Ranking minibinder variants against a TerD domain-containing protein

The target is a TerD domain-containing protein: MASLVAGANAALTAENPGLDKLLIGFGWDVIASRGPQSEPVPLAIMCGDDGKALSDDHLVFFNQVESQDGAVTFASEADDEEIDVDLSRVPDAVTKIAFLLYIDPDVRGPGDFSPVRSAFVRVATADDRELVRFDIPMSEVRSSQALLLAELYRHRDDWKFRALGQGYAGGLAGVARDFRIDL

The starting minibinder is: GEKILTYEEVMEKTKDLPEFRKLFFKNYHVFKRNNPPVSDEDQKEFYRGRKMFRKELLEVKRANRGLPPKEADKIEMKDQYKLFEKYFLQ

The two are predicted to dock like this:
């Protein structure tokens, strides 16, 4: 198991022959307070070479629970926030898959990550063997309303993971604009 | 608060599943603004309901994959609103 720092990358398929099915796990701790609690929500965006969503049907979020091609899906059985990825179903035109968390702005609590003490993203095999983990440097991004955590991306005939950990100005609306999705 | 649109009103304002999803998402946020959880217990129940909504919506989508796309989309739109009623408007 490798724990990555921001900006680092790791091989996935090159070091794991036959690997097609991934679990993308998200976790966080919220600081206990006398006020309301925030809940981060995962979001996945399947991007082409220009770094933009391939279409509005190539993302996974609240009420779009599976991408058009079936490659990216909210996990249906876990209590944890997980996204399933079947690399064999990812269209050739998709060169990366971005993974984000956003704060649901209309629920109790602050609209940003200020109450979130820690967060991580990890990649595991279908039988939950962890391949890579990235712990988010929350002190650097706490005031953001959305976080770009990591991406899966093609490198030649293989898939790799890149740790990002970047705060996203404008929250979900800013993400939508920058990735050219209409939410 | 702003009025929560009915299924019929959402359908009248939208022409396809992508437009339906966008207006539904806005309608969901109106619901949340009008009905914030008042306790930690209410908050946990809201989160559980949201997760169950996603789980059942996936089941609907997968059950109808073999149908003509327009027919499958209509079922998804109707069932999405039924799930909204089940987990949030109860």
């Amino acid at each position: 198991m490798a724990s990555l720092v921001a900006g680092a990358n790791a091989a996935l398929t090159a070091e794991n022959p036959g690997l097609d099915k991934l679990l993308i796990g998200f976790g966080w701790d919220v600081i206990a307070s006398r006020g309301p609690q925030s809940e981060p929500v995962p979001l996945a965006i399947m991007c082409g070479d220009d770094g933009k969503a391939l279409s509005d049907d190539h993302l996974v979020f609240f009420n779009q629970v599976e991408s058009q091609d079936g490659a990216v899906t909210f996990a249906s059985e876990a209590d944890d926030e997980e996204i399933d990825v079947d690399l064999s179903r990812v269209p050739d035109a998709v060169t990366k898959i971005a993974f984000l968390l956003y704060i649901d702005p209309d629920v109790r609590g602050p609209g940003d990550f200020s109450p979130v003490r820690s967060a991580f993203v990890r990649v595991a095999t279908a039988d939950d063997r962890e391949l890579v983990r990235f712990d988010i440097p929350m002190s650097e991004v706490r005031s953001s309303q959305a976080l770009l955590l990591a991406e899966l991306y093609r490198h030649r005939d293989d898939w790799k993971f890149r740790a990002l950990g970047q705060g996203y100005a404008g929250g979900l609306a800013g993400v939508a604009r920058d990735f050219r999705i209409d939410l | 608060g702003e009025k929560i649109l009915t299924y019929e009103e959402v359908m009248e304002k939208t022409k396809d599943l992508p437009e339906f999803r966008k207006l539904f998402f806005k309608n969901y946020h109106v619901f949340k603004r009008n009905n914030p959880p008042v306790s930690d217990e209410d908050q946990k129940e809201f989160y559980r309901g949201r997760k169950m909504f996603r789980k059942e919506l996936l089941e609907v989508k997968r059950a109808n994959r073999g149908l003509p796309p327009k027919e499958a989309d209509k079922i998804e739109m109707k069932d999405q609103y039924k799930l909204f009623e089940k987990y949030f408007l109860q």

Every structure and outcome here is predicted by computation rather than measured.

What does mutating the binder's Val38 to Lys do to the interaction with the target? It is predicted to loosen it greatly. Val38 lies in a loop and only grazes target Arg108, and with lysine the binder cannot be placed reliably. Repulsion between the two positive charges may be responsible. The starting design remains the running best.

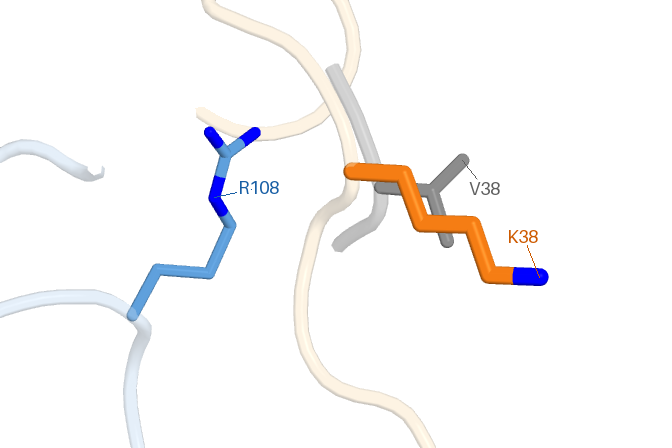
Val38 to Lys is overlaid on the earlier pose near target Arg108, with the old side chain gray, the new one orange and target residues blue. Only one of the repeated predictions is pictured each time, with dashes for its possible hydrogen bonds; the text counts only contacts that most of the models share.

Do Tyr47 to His and Leu58 to His reduce the binder's affinity? Yes, predicted affinity falls sharply, and no dependable complex emerges. In helix 3, Tyr47 hydrogen-bonds to the target backbone at Gln37 and Glu39, while Leu58 rests against target Val65, Glu66 and Thr73. Histidine may lack the reach of one and the hydrophobicity of the other.

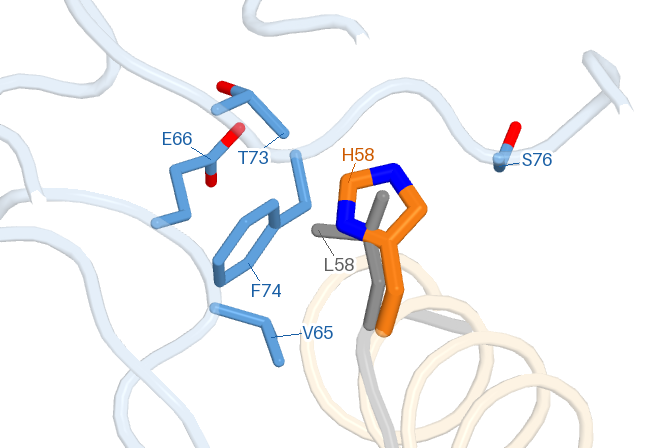
Leu58 to His is overlaid on the earlier pose beside target Val65, Glu66 and Thr73.

True or false: compared with the running best, Arg50 to Gln changes binding very little? False; predicted binding improves greatly. Arg50, in helix 3, forms salt bridges with target Glu39 and Asp104 and leans on Phe62, whereas glutamine only brushes target Val41, Phe62 and Asp104. Losing salt bridges does not explain a gain, but a smaller side chain may let the binder settle better: its Phe25 now reaches target Leu183, and its Lys32 pairs with target Asp106. Gln50 is carried forward.

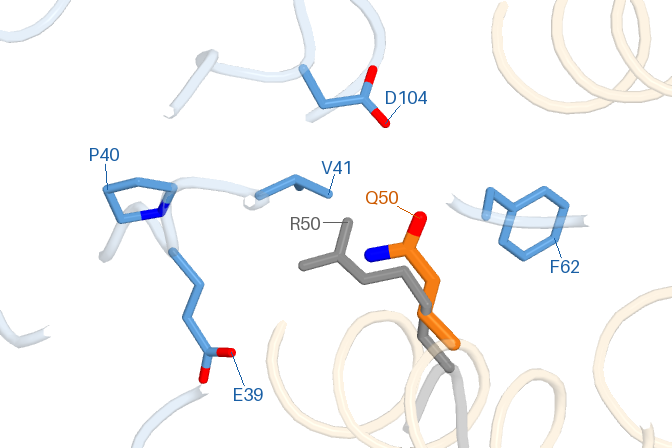
Arg50 to Gln is shown with target Glu39, Val41, Phe62 and Asp104.

Do Gln43 to Ser and Phe53 to Tyr bring stronger binding than the running best? No, modelled binding weakens. In helix 3, serine keeps glutamine's hydrogen bond to the backbone of target Gln37 but loses target Val107 and Arg108. Tyrosine keeps target Phe62 but loses Asn63. Either mutation could be responsible, and neither is kept.

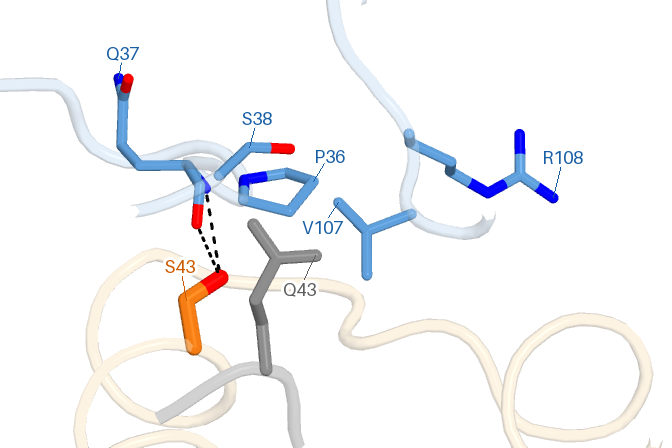
Gln43 to Ser is shown with target Gln37, Val107 and Arg108.

What do Tyr47 to His and Phe53 to Trp do to the interaction? They are predicted to loosen it considerably. Histidine gives up tyrosine's contact with target Ser38 and its hydrogen bond to the Glu39 backbone. Tryptophan still meets target Phe62 and Asn63, but the binder shifts position, perhaps because of the added bulk or the lost bond.

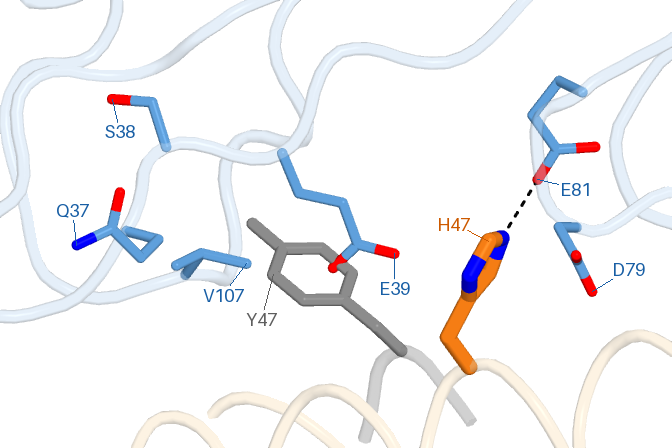
Tyr47 to His is shown with target Gln37, Ser38 and Glu39.

Does Asp40 to Glu reduce affinity for the target? Yes, computed affinity decreases. Asp40, at the start of helix 3, forms a salt bridge with target Arg108, while glutamate merely skims target Gln37. The charge is unchanged, so the extra length seems to misplace it in this setting.

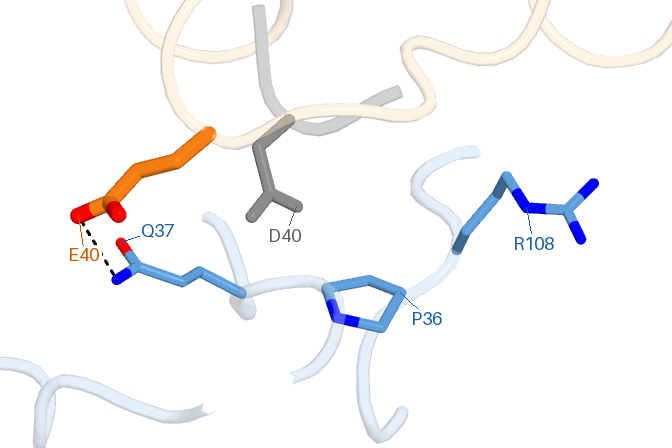
Asp40 to Glu is shown with target Pro36, Gln37 and Arg108.

True or false: Ser39 to Glu with Arg54 to His changes binding very little? False; predicted binding deteriorates badly, leaving the binder's placement uncertain. The loop residue Ser39 has little contact to lose, but Arg54 in helix 3 lies along target Phe62, Val65 and Phe74 and pairs with Glu81. Histidine probably cannot reproduce that arrangement, though the new glutamate may also do harm.

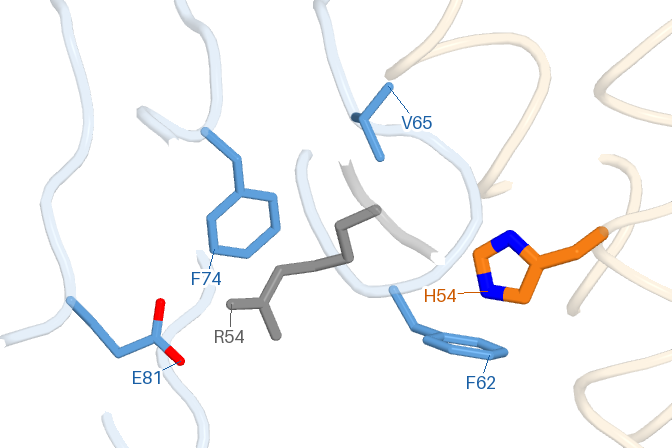
Arg54 to His is overlaid on the earlier pose among target Phe62, Val65, Phe74 and Glu81.

Does Pro37 to Asp bring stronger binding? No, binding is expected to be much weaker, and no reliable bound arrangement is found. Proline sits against target Val107 and Arg108. Although aspartate could in principle pair with that arginine, the nonpolar ring and the stiffness it gives the loop may matter more.

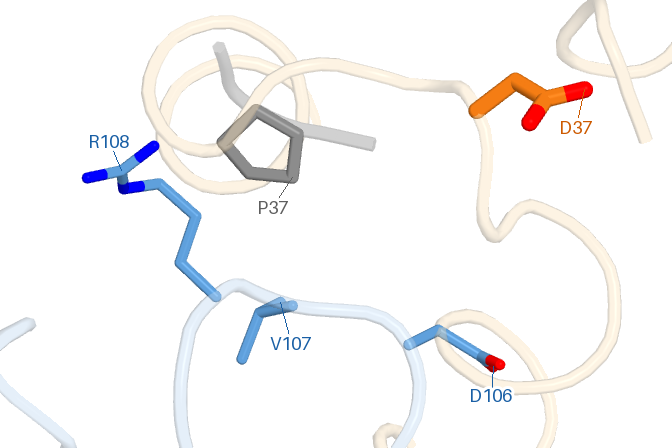
Pro37 to Asp is overlaid on the earlier pose near target Asp106, Val107 and Arg108.

What does Phe53 to Val do to the interaction? The modelled interaction becomes far looser. Phenylalanine reaches from helix 3 to target Phe62 and Asn63, while valine makes no lasting target contact. Being hydrophobic is apparently not enough without the ring's reach.

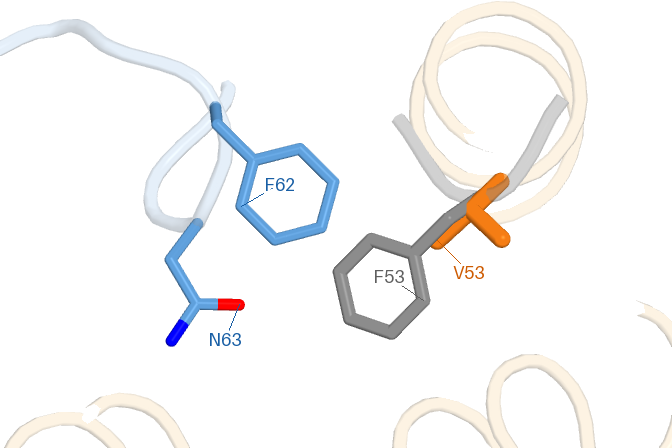
Phe53 to Val is shown with target Phe62 and Asn63.

Do Tyr28 to Glu and Leu57 to Met reduce affinity? Yes, predicted affinity drops steeply. Position 28, in helix 2, still touches target Phe62, but a carboxylate is probably a poorer partner for that ring than tyrosine. In helix 3, methionine retains leucine's contact with target Val65 and loses Asn63. The two effects cannot be separated.

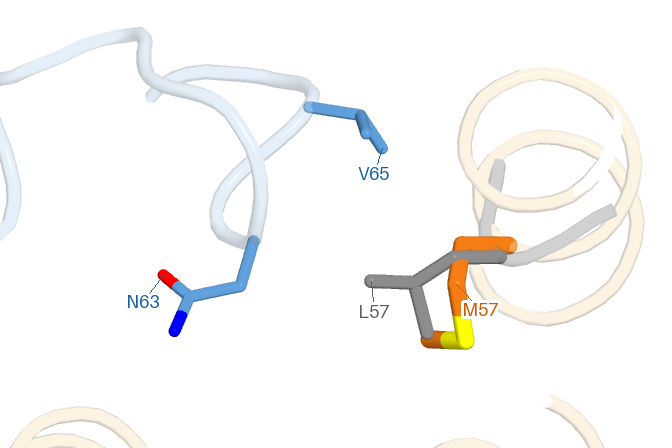
Leu57 to Met is shown with target Asn63 and Val65.

True or false: Lys32 to Leu with Gln43 to Ser changes binding very little? False; computed binding improves. In helix 2, Lys32 forms salt bridges with target Asp104 and Asp106, whereas leucine nestles against Asp106 and Val107, offering the valine a nonpolar partner. Ser43 touches target Gln37 and bonds to its backbone. Serine also appears in an earlier, weaker pair, but neither mutation is tested alone, so the credit stays with the combination. Both join the running best.

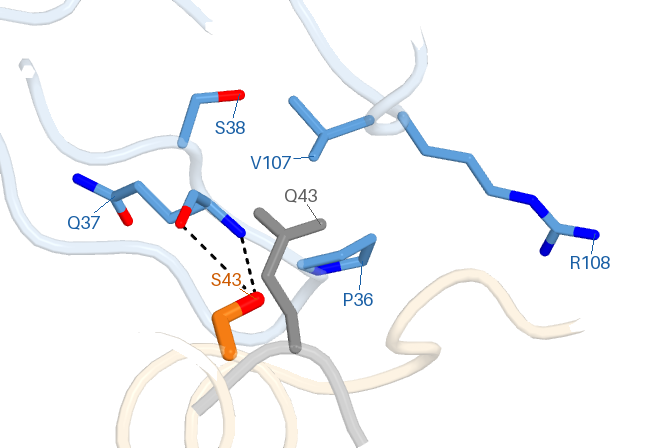
Gln43 to Ser is shown with target Pro36, Gln37, Val107 and Arg108.

Do Asp40 to Glu and Arg54 to Ser bring stronger binding than the running best? Yes, stronger binding is predicted. By now binder Asp40 lies at target Arg34 and Gly35, with no salt bridge to Arg108 left to lose, which may explain why lengthening it is tolerated this time. Glutamate reaches target Ala32 and Ser33 and bonds to the Ser33 backbone. Ser54 bonds to the backbone of target Phe62 and still touches Phe74, while binder Lys51 takes over the salt bridge with target Glu81. Both mutations are carried forward, their separate shares unknown.

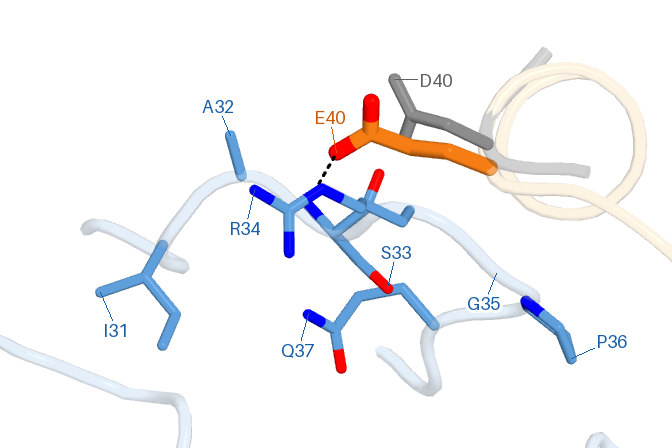
Asp40 to Glu is shown with target Ala32, Ser33, Arg34 and Gly35.

What do Glu40 to Ser and Ser54 to Tyr do to the interaction? They are expected to loosen it markedly. Ser40 scarcely reaches target Ser33 and Gln37, losing glutamate's hold on that loop. Tyr54 covers target Phe62, Val65 and Phe74 but lacks serine's bond to the backbone. The lost hydrogen bonds may outweigh the added packing.

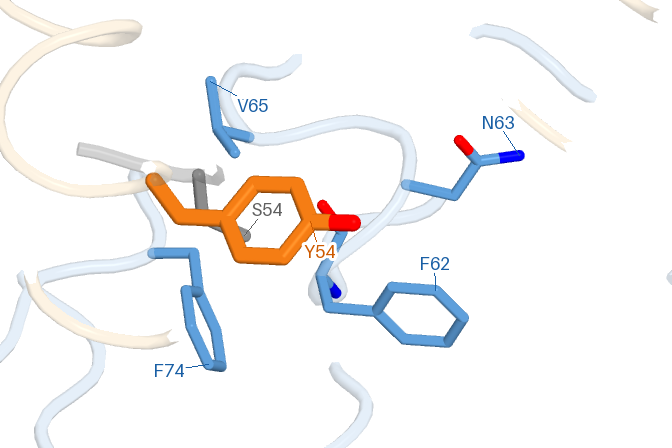
Ser54 to Tyr is shown with target Phe62, Val65 and Phe74.

Do Tyr47 to Ser and Leu57 to Trp reduce affinity? Yes, modelled affinity is far lower. Tyr47 spans target Ser38, Glu39 and Val107 and bonds to the Glu39 backbone, while serine hardly reaches Glu39. Tryptophan adds target Asn63 and Gln64 to leucine's contact with Val65, which either fails to compensate or brings its own strain.

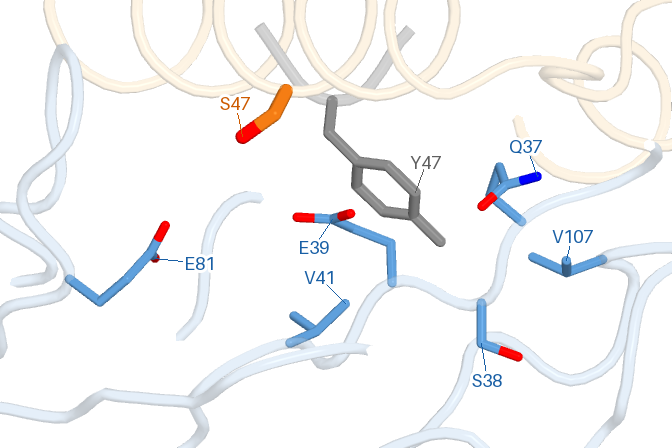
Tyr47 to Ser is shown with target Ser38, Glu39 and Val107.

True or false: Ser39 to Thr with Gln80 to Met changes binding very little? True, as predicted binding is about the same. Either loop residue only brushes target Gly35 and Pro36. In helix 4, methionine replaces glutamine's hydrogen bonds to target Asn63 with packing, possibly an even trade. The running best is unchanged.

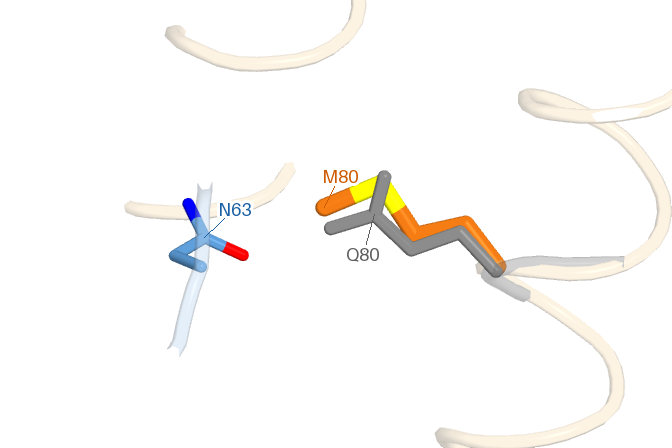
Gln80 to Met is shown with target Asn63.

Do Pro37 to Leu and Arg65 to Lys bring stronger binding? No, computed binding weakens greatly, and the complex can no longer be modelled with confidence. Both positions are in loops, with Pro37 against target Val107 and Arg65 paired with target Glu66. Another setback on replacing proline suggests that its shape matters, although lysine's shorter reach could contribute.

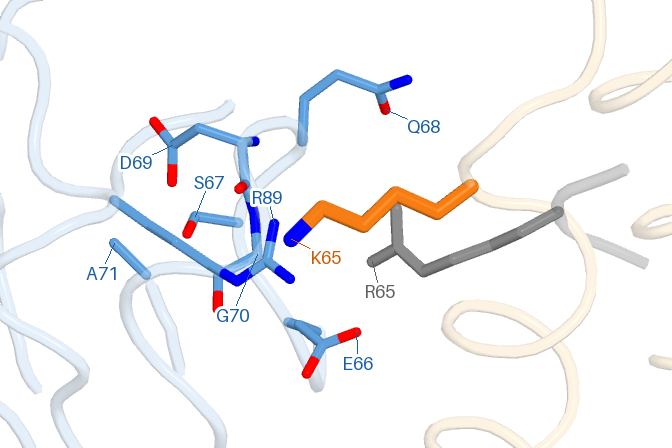
Arg65 to Lys is overlaid on the earlier pose near target Glu66, Ser67 and Gln68.

What does Gln50 to Ser do to the interaction? It is predicted to loosen it severely. Gln50 now rests on target Phe62, and with serine the binder finds no convincing placement. Since arginine also fares much worse than glutamine in an earlier design, this site may need a side chain of intermediate length.

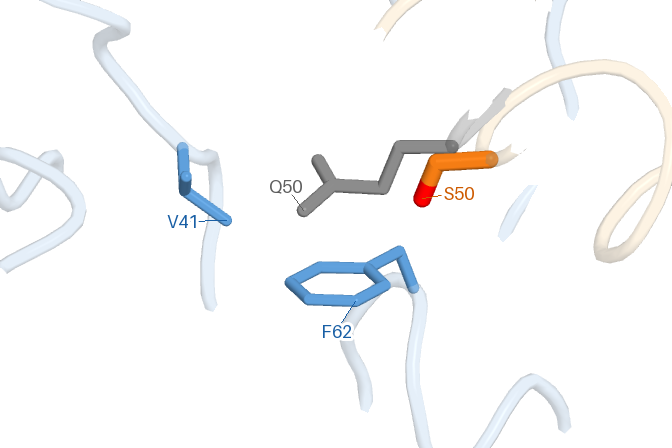
Gln50 to Ser is shown with target Val41 and Phe62.

The best design overall carries Lys32 to Leu, Asp40 to Glu, Gln43 to Ser, Arg50 to Gln and Arg54 to Ser. It has a confidently modelled interface and is predicted to bind far better than the start: GEKILTYEEVMEKTKDLPEFRKLFFKNYHVFLRNNPPVSEEDSKEFYRGQKMFSKELLEVKRANRGLPPKEADKIEMKDQYKLFEKYFLQ

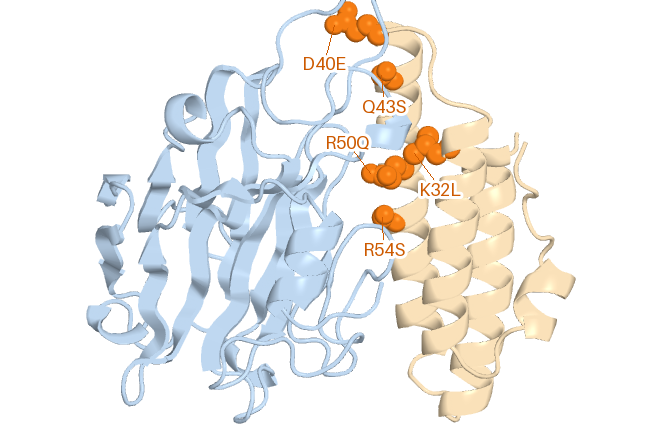
The final complex shows the target in pale blue and the binder in pale orange, with side chains that differ from the start as orange spheres.

The predictions favor a binder that surrounds target Phe62 with aromatic rings at positions 25, 28 and 53 and a medium-length, neutral glutamine at 50. They favor Tyr47 bonding to the backbone of target Glu39, Pro37 beside target Val107, and leucines at 57 and 58 against target Val65. Two binder pairs are also favored: nonpolar Leu32 with small Ser43, and Glu40 with Ser54, the three polar residues all bonding to target backbone. Positions 39 and 80 appear more tolerant, at least of threonine and methionine together.

The predictions argue against lysine at binder position 38, replacing Pro37, and shrinking Gln50 or Phe53. From paired mutations only, they also discourage replacing Tyr28 or Tyr47 and putting a ring at 54. Nor do they reward every salt bridge, since each improvement gives up at least one at a mutated position, suggesting that fit and backbone hydrogen bonds can matter more here than pairing charges.